Substitutions in a minibinder against a deazaflavin-dependent oxidoreductase

The starting design is an 85-residue helical minibinder that lies against a nitroreductase family deazaflavin-dependent oxidoreductase from the Terrabacteria group.

Target sequence: MQVDIQNFADEDFCYLTTIGRRSGKPHTIEIWFAAHGTTLYLLSGGRDKADWVKNMRQQPAVQVKLATHTYTGQARILTAGTEDELARQIVFAKYTPRSTDDLTGWSNDSLAVAIDLHNEVQ

Starting binder sequence: MSEREEILRQSDPLEFAVENSEELFDYYRRLLDLDSPELEEFKELLRRLLAEVDARIAAAGEGSPAGRRLRRFRQKMIQYYGVED

Modelled complex:
């Protein structure tokens, strides 16, 4: 059925698993996210050069662990538009009070990524 | 002298990078904007530093000010630079 992830919206990190584009093996990173509905938004300061972005361009099917629950998801690289602006805004708003850094430059200059979550993995 | 060369000159490159992380992020962003061939060399240096981070956190104590600074630096490597160990 439809996933409900709003209980995890305040988690500091998710654990994103992508498939390595050369190895074909799973790679998991701890990363910032913001939840909106059943979609997670992430920002990449490394833009297209970030390893996890390169992996998801090759294989958009990913897994995400939120707290103790793991979900399958589909990654999308965002381009200019309303969803891209939303992704930047909600990640910035979530992490600005949690960070001693000024995140303005990072949030404006990063590449935005959406992950549509599908099903919990048992 | 490039920021990469300056880091390599230091007696403690990891601590230098932690202390100067904002300058390093600005340098990294410039390399990205220019599509510079130096980007991959700089990323490789950052990966080497990241590989040391867990041992340094253990040595400093996880709850110590130094340990907390190192954990924040590790998170910045992913969020700001897109570099993973």
């Amino acid at each position: 059925m439809q996933v409900d992830i709003q209980n995890f919206a305040d988690e500091d990190f998710c654990y994103l698993t992508t498939i390595g584009r050369r190895s074909g093996k799973p790679h998991t990173i701890e990363i910032w996210f913001a939840a909106h509905g059943t979609t997670l938004y992430l920002l990449s300061g490394g833009r297209d050069k970030a390893d996890w972005v390169k992996n998801m361009r090759q294989q958009p099917a990913v897994q995400v662990k939120l707290a103790t629950h793991t979900y399958t998801g589909q990654a999308r690289i965002l381009t200019a538009g309303t969803e891209d602006e939303l992704a930047r805004q909600i990640v910035f708003a979530k992490y600005t009070p949690r960070s001693t850094d000024d995140l303005t430059g990072w949030s404006n200059d990063s590449l935005a990524v959406a992950i549509d979550l599908h099903n919990e993995v048992q | 002298m490039s920021e990469r060369e300056e880091i390599l000159r230091q007696s403690d490159p990891l601590e230098f990078a932690v202390e100067n992380s904002e300058e390093l992020f600005d340098y990294y962003r410039r390399l990205l904007d220019l599509d510079s061939p130096e980007l991959e060399e700089f990323k490789e240096l950052l990966r080497r530093l990241l590989a040391e981070v867990d041992a340094r956190i253990a040595a400093a104590g996880e709850g110590s000010p130094a340990g907390r600074r190192l954990r924040r630096f590790r998170q910045k490597m992913i969020q700001y630079y897109g570099v993973e160990d």

Helix 4 of the binder supplies much of the interface. I78 rests on target I29 and I31, Q79 on target W32, and Y80 on target L103 and W106, while the backbone here hydrogen bonds to target G45 and G46. From helix 2, L32 covers target G46 and K49, and R29 and D33 form salt bridges with target D109 and R47, respectively. Helix 3 and the tail meet the region around target D51.

All structures and binding effects here are computed, and confirming them would take experiments. Each mutant is compared with its parent, the best design up to that point. Residues belong to the binder unless marked as the target's.

1. L to K at position 39, K to R at position 43 and E to Q at position 84 together give a predicted loss. In the parent, L39 leans on target K49, K43 hydrogen bonds to that residue's backbone, and E84 lies against target I29, D51 and W52. The mutant cannot be placed reliably, so its contacts are unknown. A new lysine beside target K49 may be repelled, but that effect is not isolated. The starting design remains the parent.

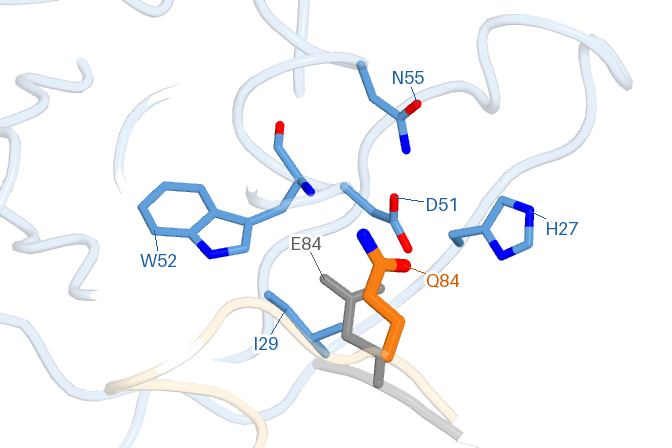
E to Q at position 84 near target I29, D51 and W52, with the old side chain gray, the new one orange and target residues blue. Here and below, any dashes link polar atoms that lie close in one sampled model; the discussion ignores those that don't recur across predictions.

2. With Y to S at position 28, L to Y at position 32 and Y to N at position 80, predicted affinity is much lower. All three original residues border target G46, and Y80 also hydrogen bonds to target D101. No dependable binding arrangement emerges. Removing two aromatic rings and adding one elsewhere plausibly spoils the fit around this glycine, and the set is dropped.

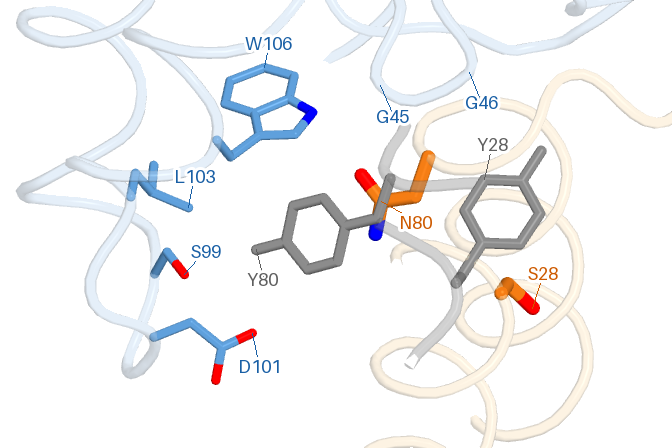
Y to N at position 80 and Y to S at position 28, with target G46, D101, L103 and W106.

3. Y to L at position 81 is predicted to bind much more tightly. The tyrosine only grazes target G46, and leucine likewise grazes target G45 and G46. Nearby, Y80 settles against target D101, while R29 loses its salt bridge to target D109. These small changes hardly explain the gain, though a smaller hydrophobic side chain may let helix 4 seat better. L81 is carried forward.

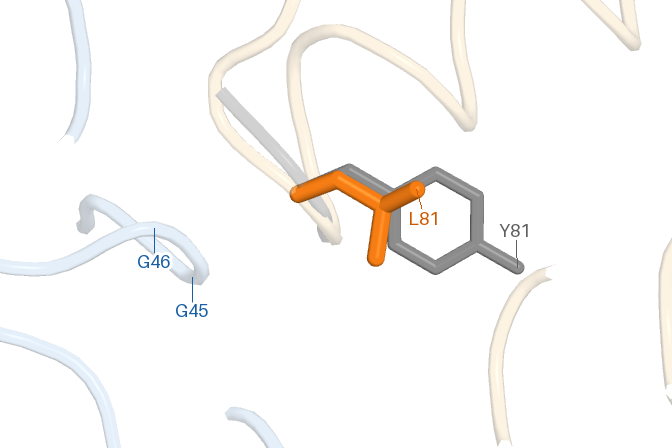
Y to L at position 81 beside target G45 and G46.

4. Combining K to W at position 43, K to Q at position 76 and E to D at position 84 is far inferior by the score. W43 touches target K49 and A50 but gives up the lysine's salt bridge to target D51. Q76 reduces a salt bridge with target D101 to a hydrogen bond. The shorter D84 no longer reaches target H27 or I29, yet stays near the like-charged target D51. Poorer charge pairing is a likely cause, and the parent stays.

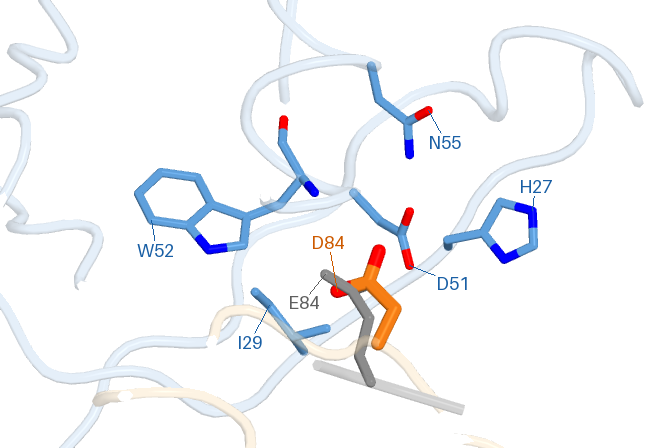
E to D at position 84, with target H27, I29, D51 and W52.

5. For Y to D at position 80, the predicted effect is negative. The tyrosine lies against target L103 and W106 and hydrogen bonds to target D101, whereas aspartate only brushes target G45, G46 and W106. A new backbone hydrogen bond between G82 and target D51 apparently cannot repay the lost ring packing. Y80 is retained.

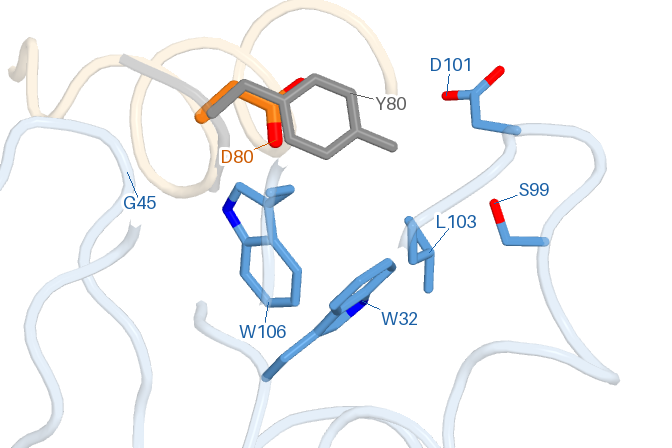
Y to D at position 80, with target G45, D101, L103 and W106.

6. A large predicted loss follows R to I at position 72, Q to N at position 79 and G to R at position 82. In the parent, R72 has no lasting partner, Q79 sits against target W32, and G82 skims target G46, A50 and D51. The mutant's placement is uncertain. Arginine may be too bulky for the glycine's space, or asparagine too short to replace Q79. None of the three is kept.

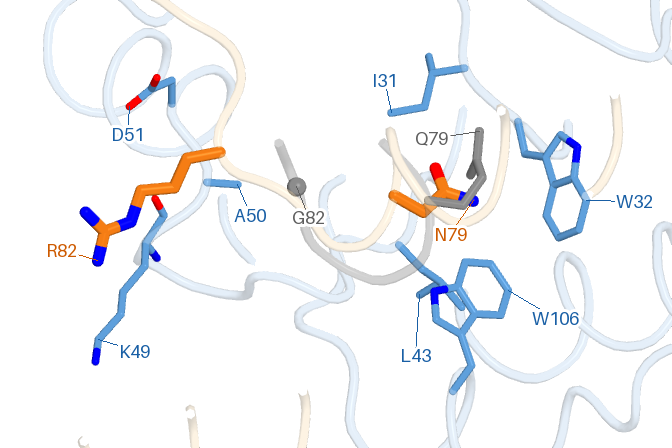
Q to N at position 79 and G to R at position 82, with target W32, A50, D51 and W106.

7. E to Q at position 22, K to R at position 76 and V to P at position 83 bring a predicted gain. Neither E22 nor V83 engages the target steadily, but Q22 meets target D101 and hydrogen bonds to the backbone of target D102, and P83 nestles among target H27, I29, D51 and W52. R76 keeps the salt bridge to target D101 and adds contact with target W32. The binder shifts, bringing R29 onto target G105 and W106 and giving up polar links to target K49 and K54. Any of the three could contribute, and all pass into the new parent.

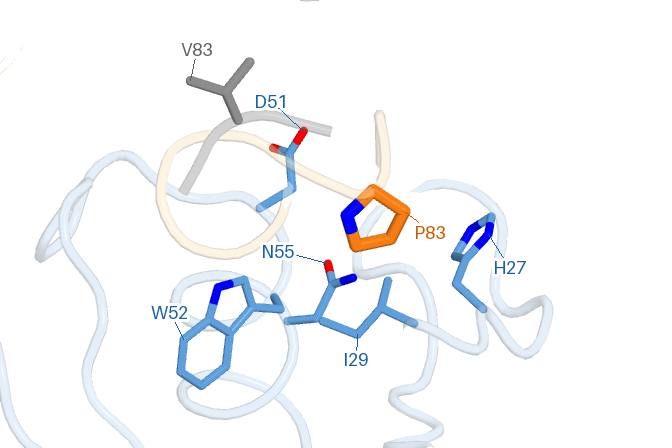
V to P at position 83 among target H27, I29, D51 and W52, with the old binder overlaid on the new pose.

8. The mutant with R to S at position 29, L to Q at position 81 and D to H at position 85 is predicted to bind much more weakly. It sits differently, with S29 bonding to the backbone of target T28 and the Q81 backbone to target W32. Gone are the R29 salt bridge to target D109 and the D85 hydrogen bonds around target R22, S23 and H27, and H85 finds no steady partner. Losing anchors on both flanks may explain the move. The parent is unchanged.

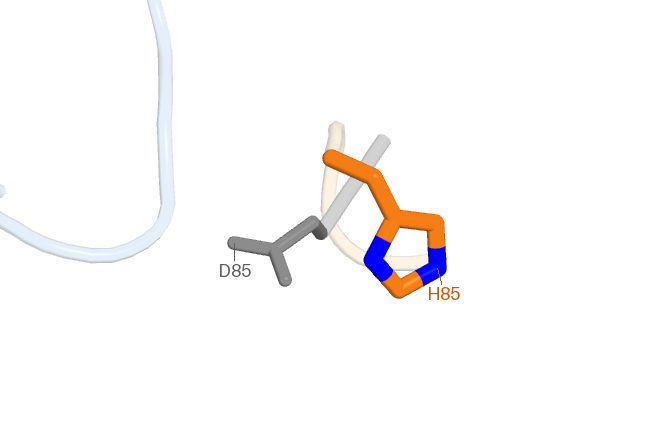
D to H at position 85, with the old binder overlaid on the new pose and no target residue near enough to draw.

9. Predicted affinity is much lower for L to T at position 32. Leucine spreads across target G46, R47 and K49, and with threonine there is no trustworthy model of the complex. A short, polar, beta-branched residue probably covers this loop poorly and may also weaken helix 2. L32 stays.

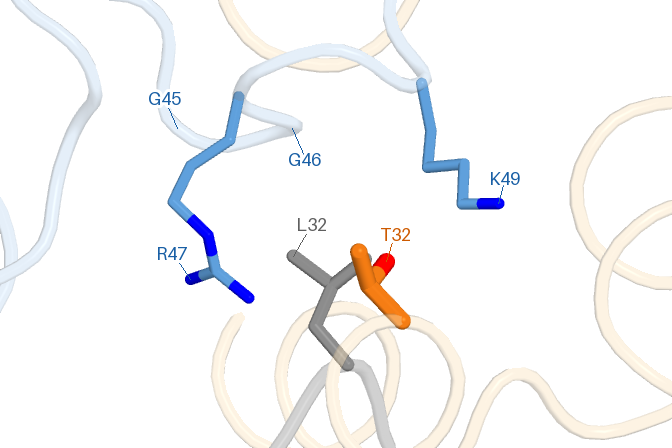
L to T at position 32 beside target G46, R47 and K49.

10. R to N at position 71 is far inferior by the score. Arginine lies along target F13, hydrogen bonds to target Y15 and forms a salt bridge with target E30. Asparagine does none of this, although Q75 picks up a hydrogen bond to target E30. The site seems to need arginine's reach, its charge or both, and R71 is kept.

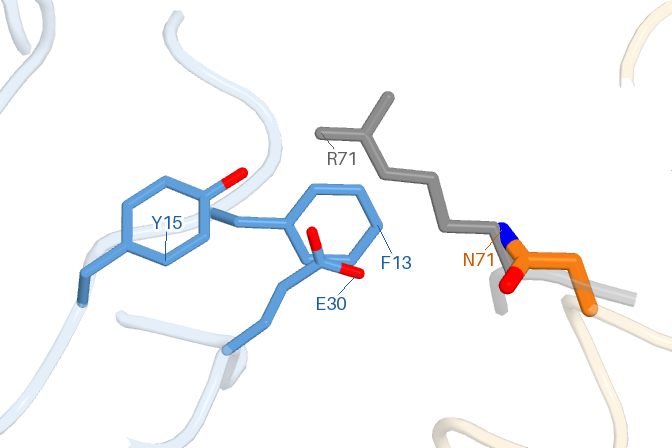
R to N at position 71, with target F13, Y15 and E30.

11. D to S at position 35 produces a large predicted loss. Neither residue holds a stable contact with the target here, so direct contacts do not explain it. Elsewhere, R72 loses a salt bridge to target D12, and K43 approaches the like-charged target K54. Aspartate might support the binder's loop or offset nearby positive charge. The parent keeps D35.

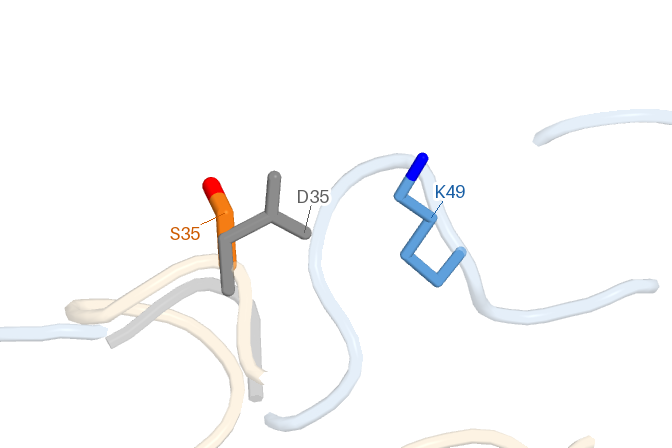
D to S at position 35 near target K49.

12. On its own, Y to S at position 28 has a strongly negative predicted effect. The tyrosine makes only glancing contact with target G46, yet without it the binder has no reliable placement. The ring may brace the binder's own helices. This could also have contributed to the result for mutant 2, although that had a different parent. Y28 remains.

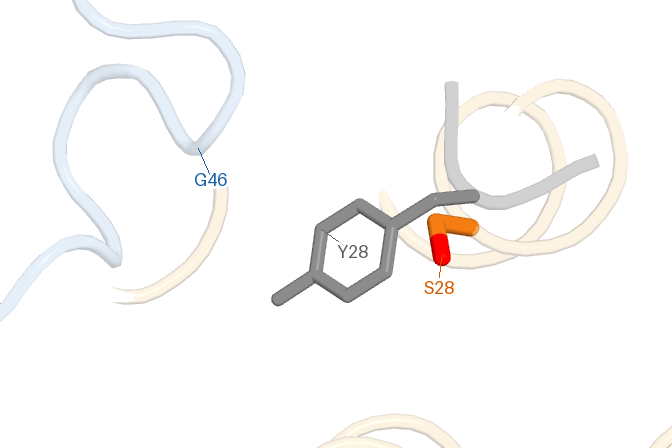
Y to S at position 28 near target G46.

13. D to E at position 85 is predicted to bind much more weakly. Glutamate still hydrogen bonds to target H27 and the backbone of target R22 and S23, and it even reaches target R21. However, the bond to the target S23 side chain disappears, as do those from the residue's own backbone to target H27 and N55. Farther off, S21 releases target D101 and R71 releases target Y15. With charge unchanged, the extra length presumably disturbs a close fit. D85 is retained.

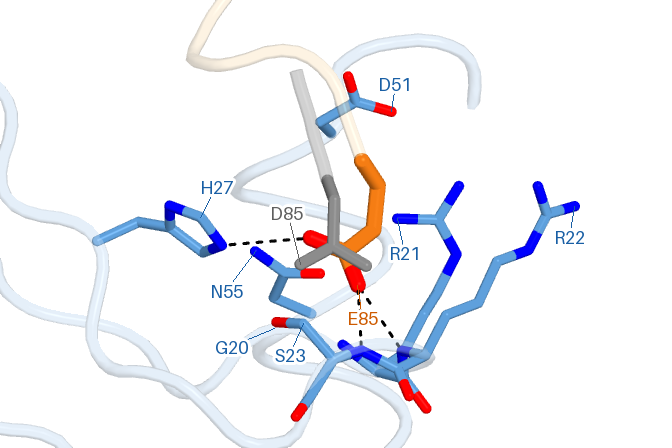
D to E at position 85, with target R21, R22, S23, H27 and N55.

14. With R to E at position 72, predicted affinity is higher. Arginine pairs with target D12 and bonds to the backbone of target R98, while glutamate lies against target W32 and S99 and hydrogen bonds to the serine. D35 also regains its salt bridge to target K49, though L32 and L39 lose touch with that lysine. The closer fit at target W32 and S99 appears to be worth the original ion pair. This mutant becomes the parent.

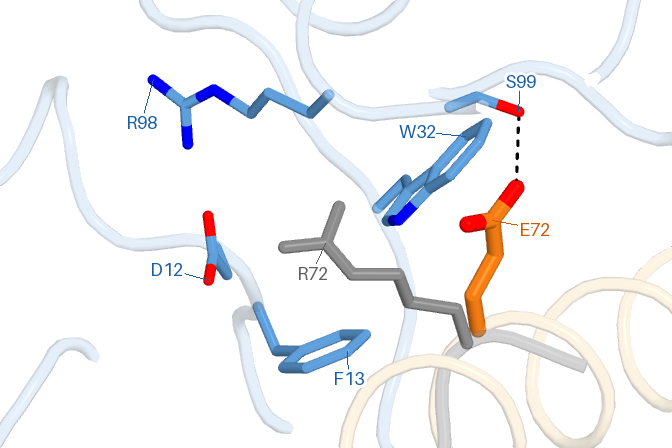
R to E at position 72, with target D12, W32, R98 and S99.

15. Q to S at position 79 is inferior by the score. Serine preserves the backbone hydrogen bonds to target S44, G46 and W52 and adds one to target G45. It lacks glutamine's packing against target I31 and W106 and its hydrogen bond to that tryptophan, which suggests that the side chain matters along with the backbone. Q79 stays.

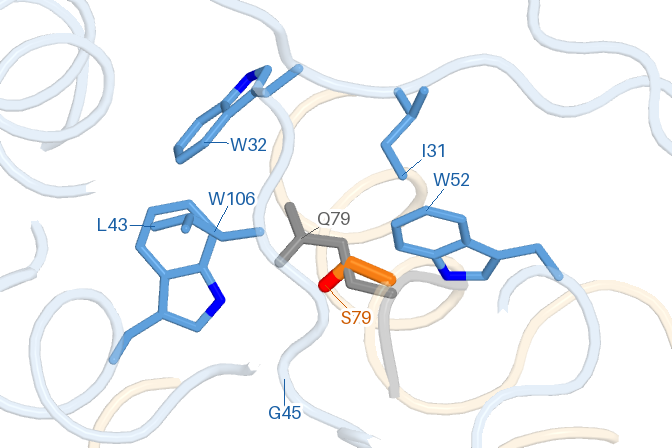
Q to S at position 79, with target I31, G45, W52 and W106.

16. The predicted effect of Q to N at position 75 is negative. Both amides touch target F13 and W32, but the shorter one hydrogen bonds to the backbone of target E30 instead of target W32. G82 also loses its backbone bond to target W52, so the change of partner may pull the binder slightly out of position. The substitution is dropped.

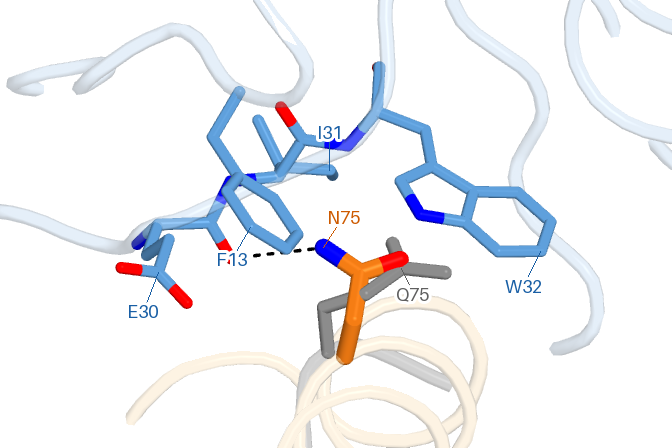
Q to N at position 75, with target F13, E30 and W32.

17. R to Y at position 74 gives a large predicted loss. The salt bridge to target E30 vanishes, and tyrosine finds nothing lasting in its place. R71 also comes away from target F13 and Y15. The two arginines, about a helical turn apart, probably work together to hold this edge, and R74 is kept.

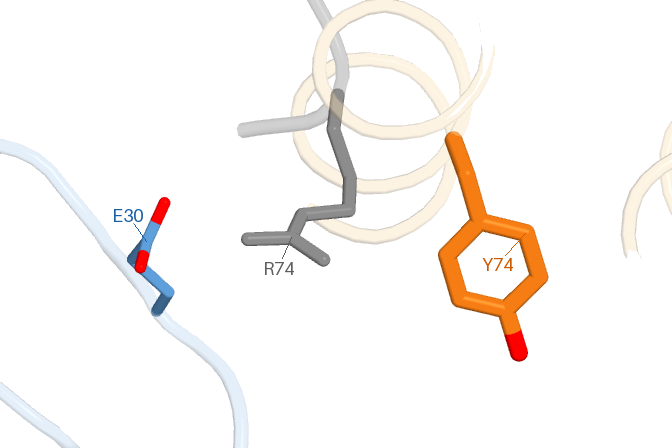
R to Y at position 74 near target E30.

18. S to T at position 2 leaves predicted affinity essentially unchanged. Neither side chain engages the target, so a conservative swap near the N terminus probably has little to act on. The parent keeps S2.

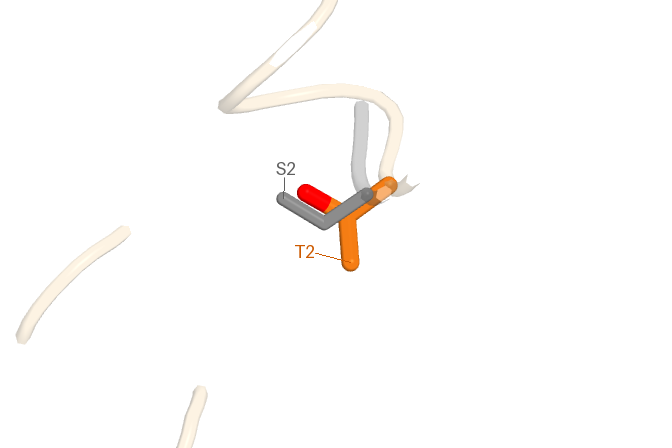
S to T at position 2, with no target residue within drawing range.

19. Y to D at position 80, now made in the current parent, is again predicted to bind more weakly. Here tyrosine lies against target G45, G46 and W106. Aspartate hydrogen bonds to target W106 and the backbone of target G45, but the packing against the tryptophan is lost, and S21 and Q22 let go of target D101 and D102, respectively. As in mutant 5, new polar bonds seem a poor exchange for the ring. Y80 stays.

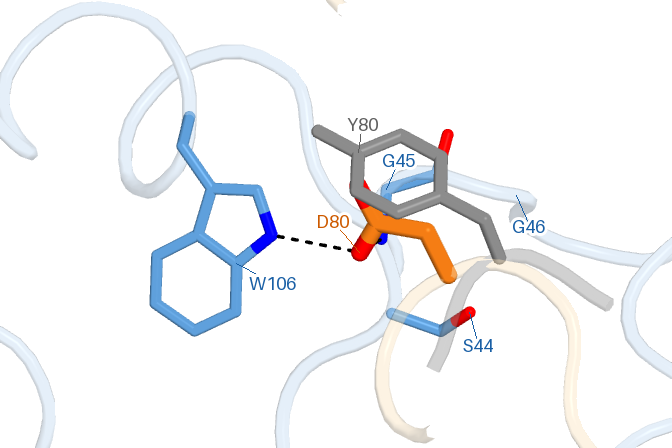
Y to D at position 80, with target S44, G45, G46 and W106.

The best design overall is mutant 14, which is far superior to the start by the score and has a confidently predicted interface. It carries E to Q at position 22, R to E at position 72, K to R at position 76, Y to L at position 81 and V to P at position 83.

Final binder sequence: MSEREEILRQSDPLEFAVENSQELFDYYRRLLDLDSPELEEFKELLRRLLAEVDARIAAAGEGSPAGRRLREFRQRMIQYLGPED

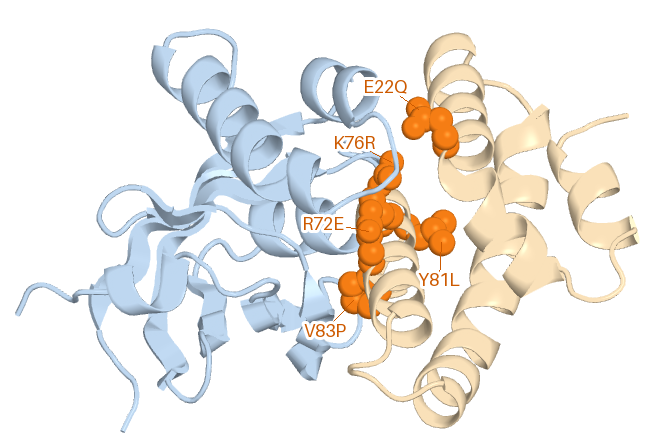
The whole final complex, with the target pale blue, the binder pale orange and side chains that differ from the start as orange spheres.

The predictions favor an interface carried by helix 4 and the tail. Arginines at positions 71 and 74 pair with target E30, glutamate at 72 meets target S99, and glutamines at 75 and 79 have the reach for target W32 and W106. Position 80 favors tyrosine over aspartate against target W106, whereas position 81 favors leucine over tyrosine. The tail does best with aspartate at 85, fitted to target R22, S23 and H27. Q22 and R76 near target D101, together with P83 against target I29 and W52, are favored as a set. On the helix 2 side, the predictions favor leucine at 32 over target G46, and they favor keeping Y28 and D35 despite their sparse contacts.

The substitutions to avoid, by these predictions, are those that shorten the helix 4 glutamines, replace the arginines facing target E30 with neutral residues, lengthen the terminal aspartate, or put small polar side chains at positions 28, 32 or 80.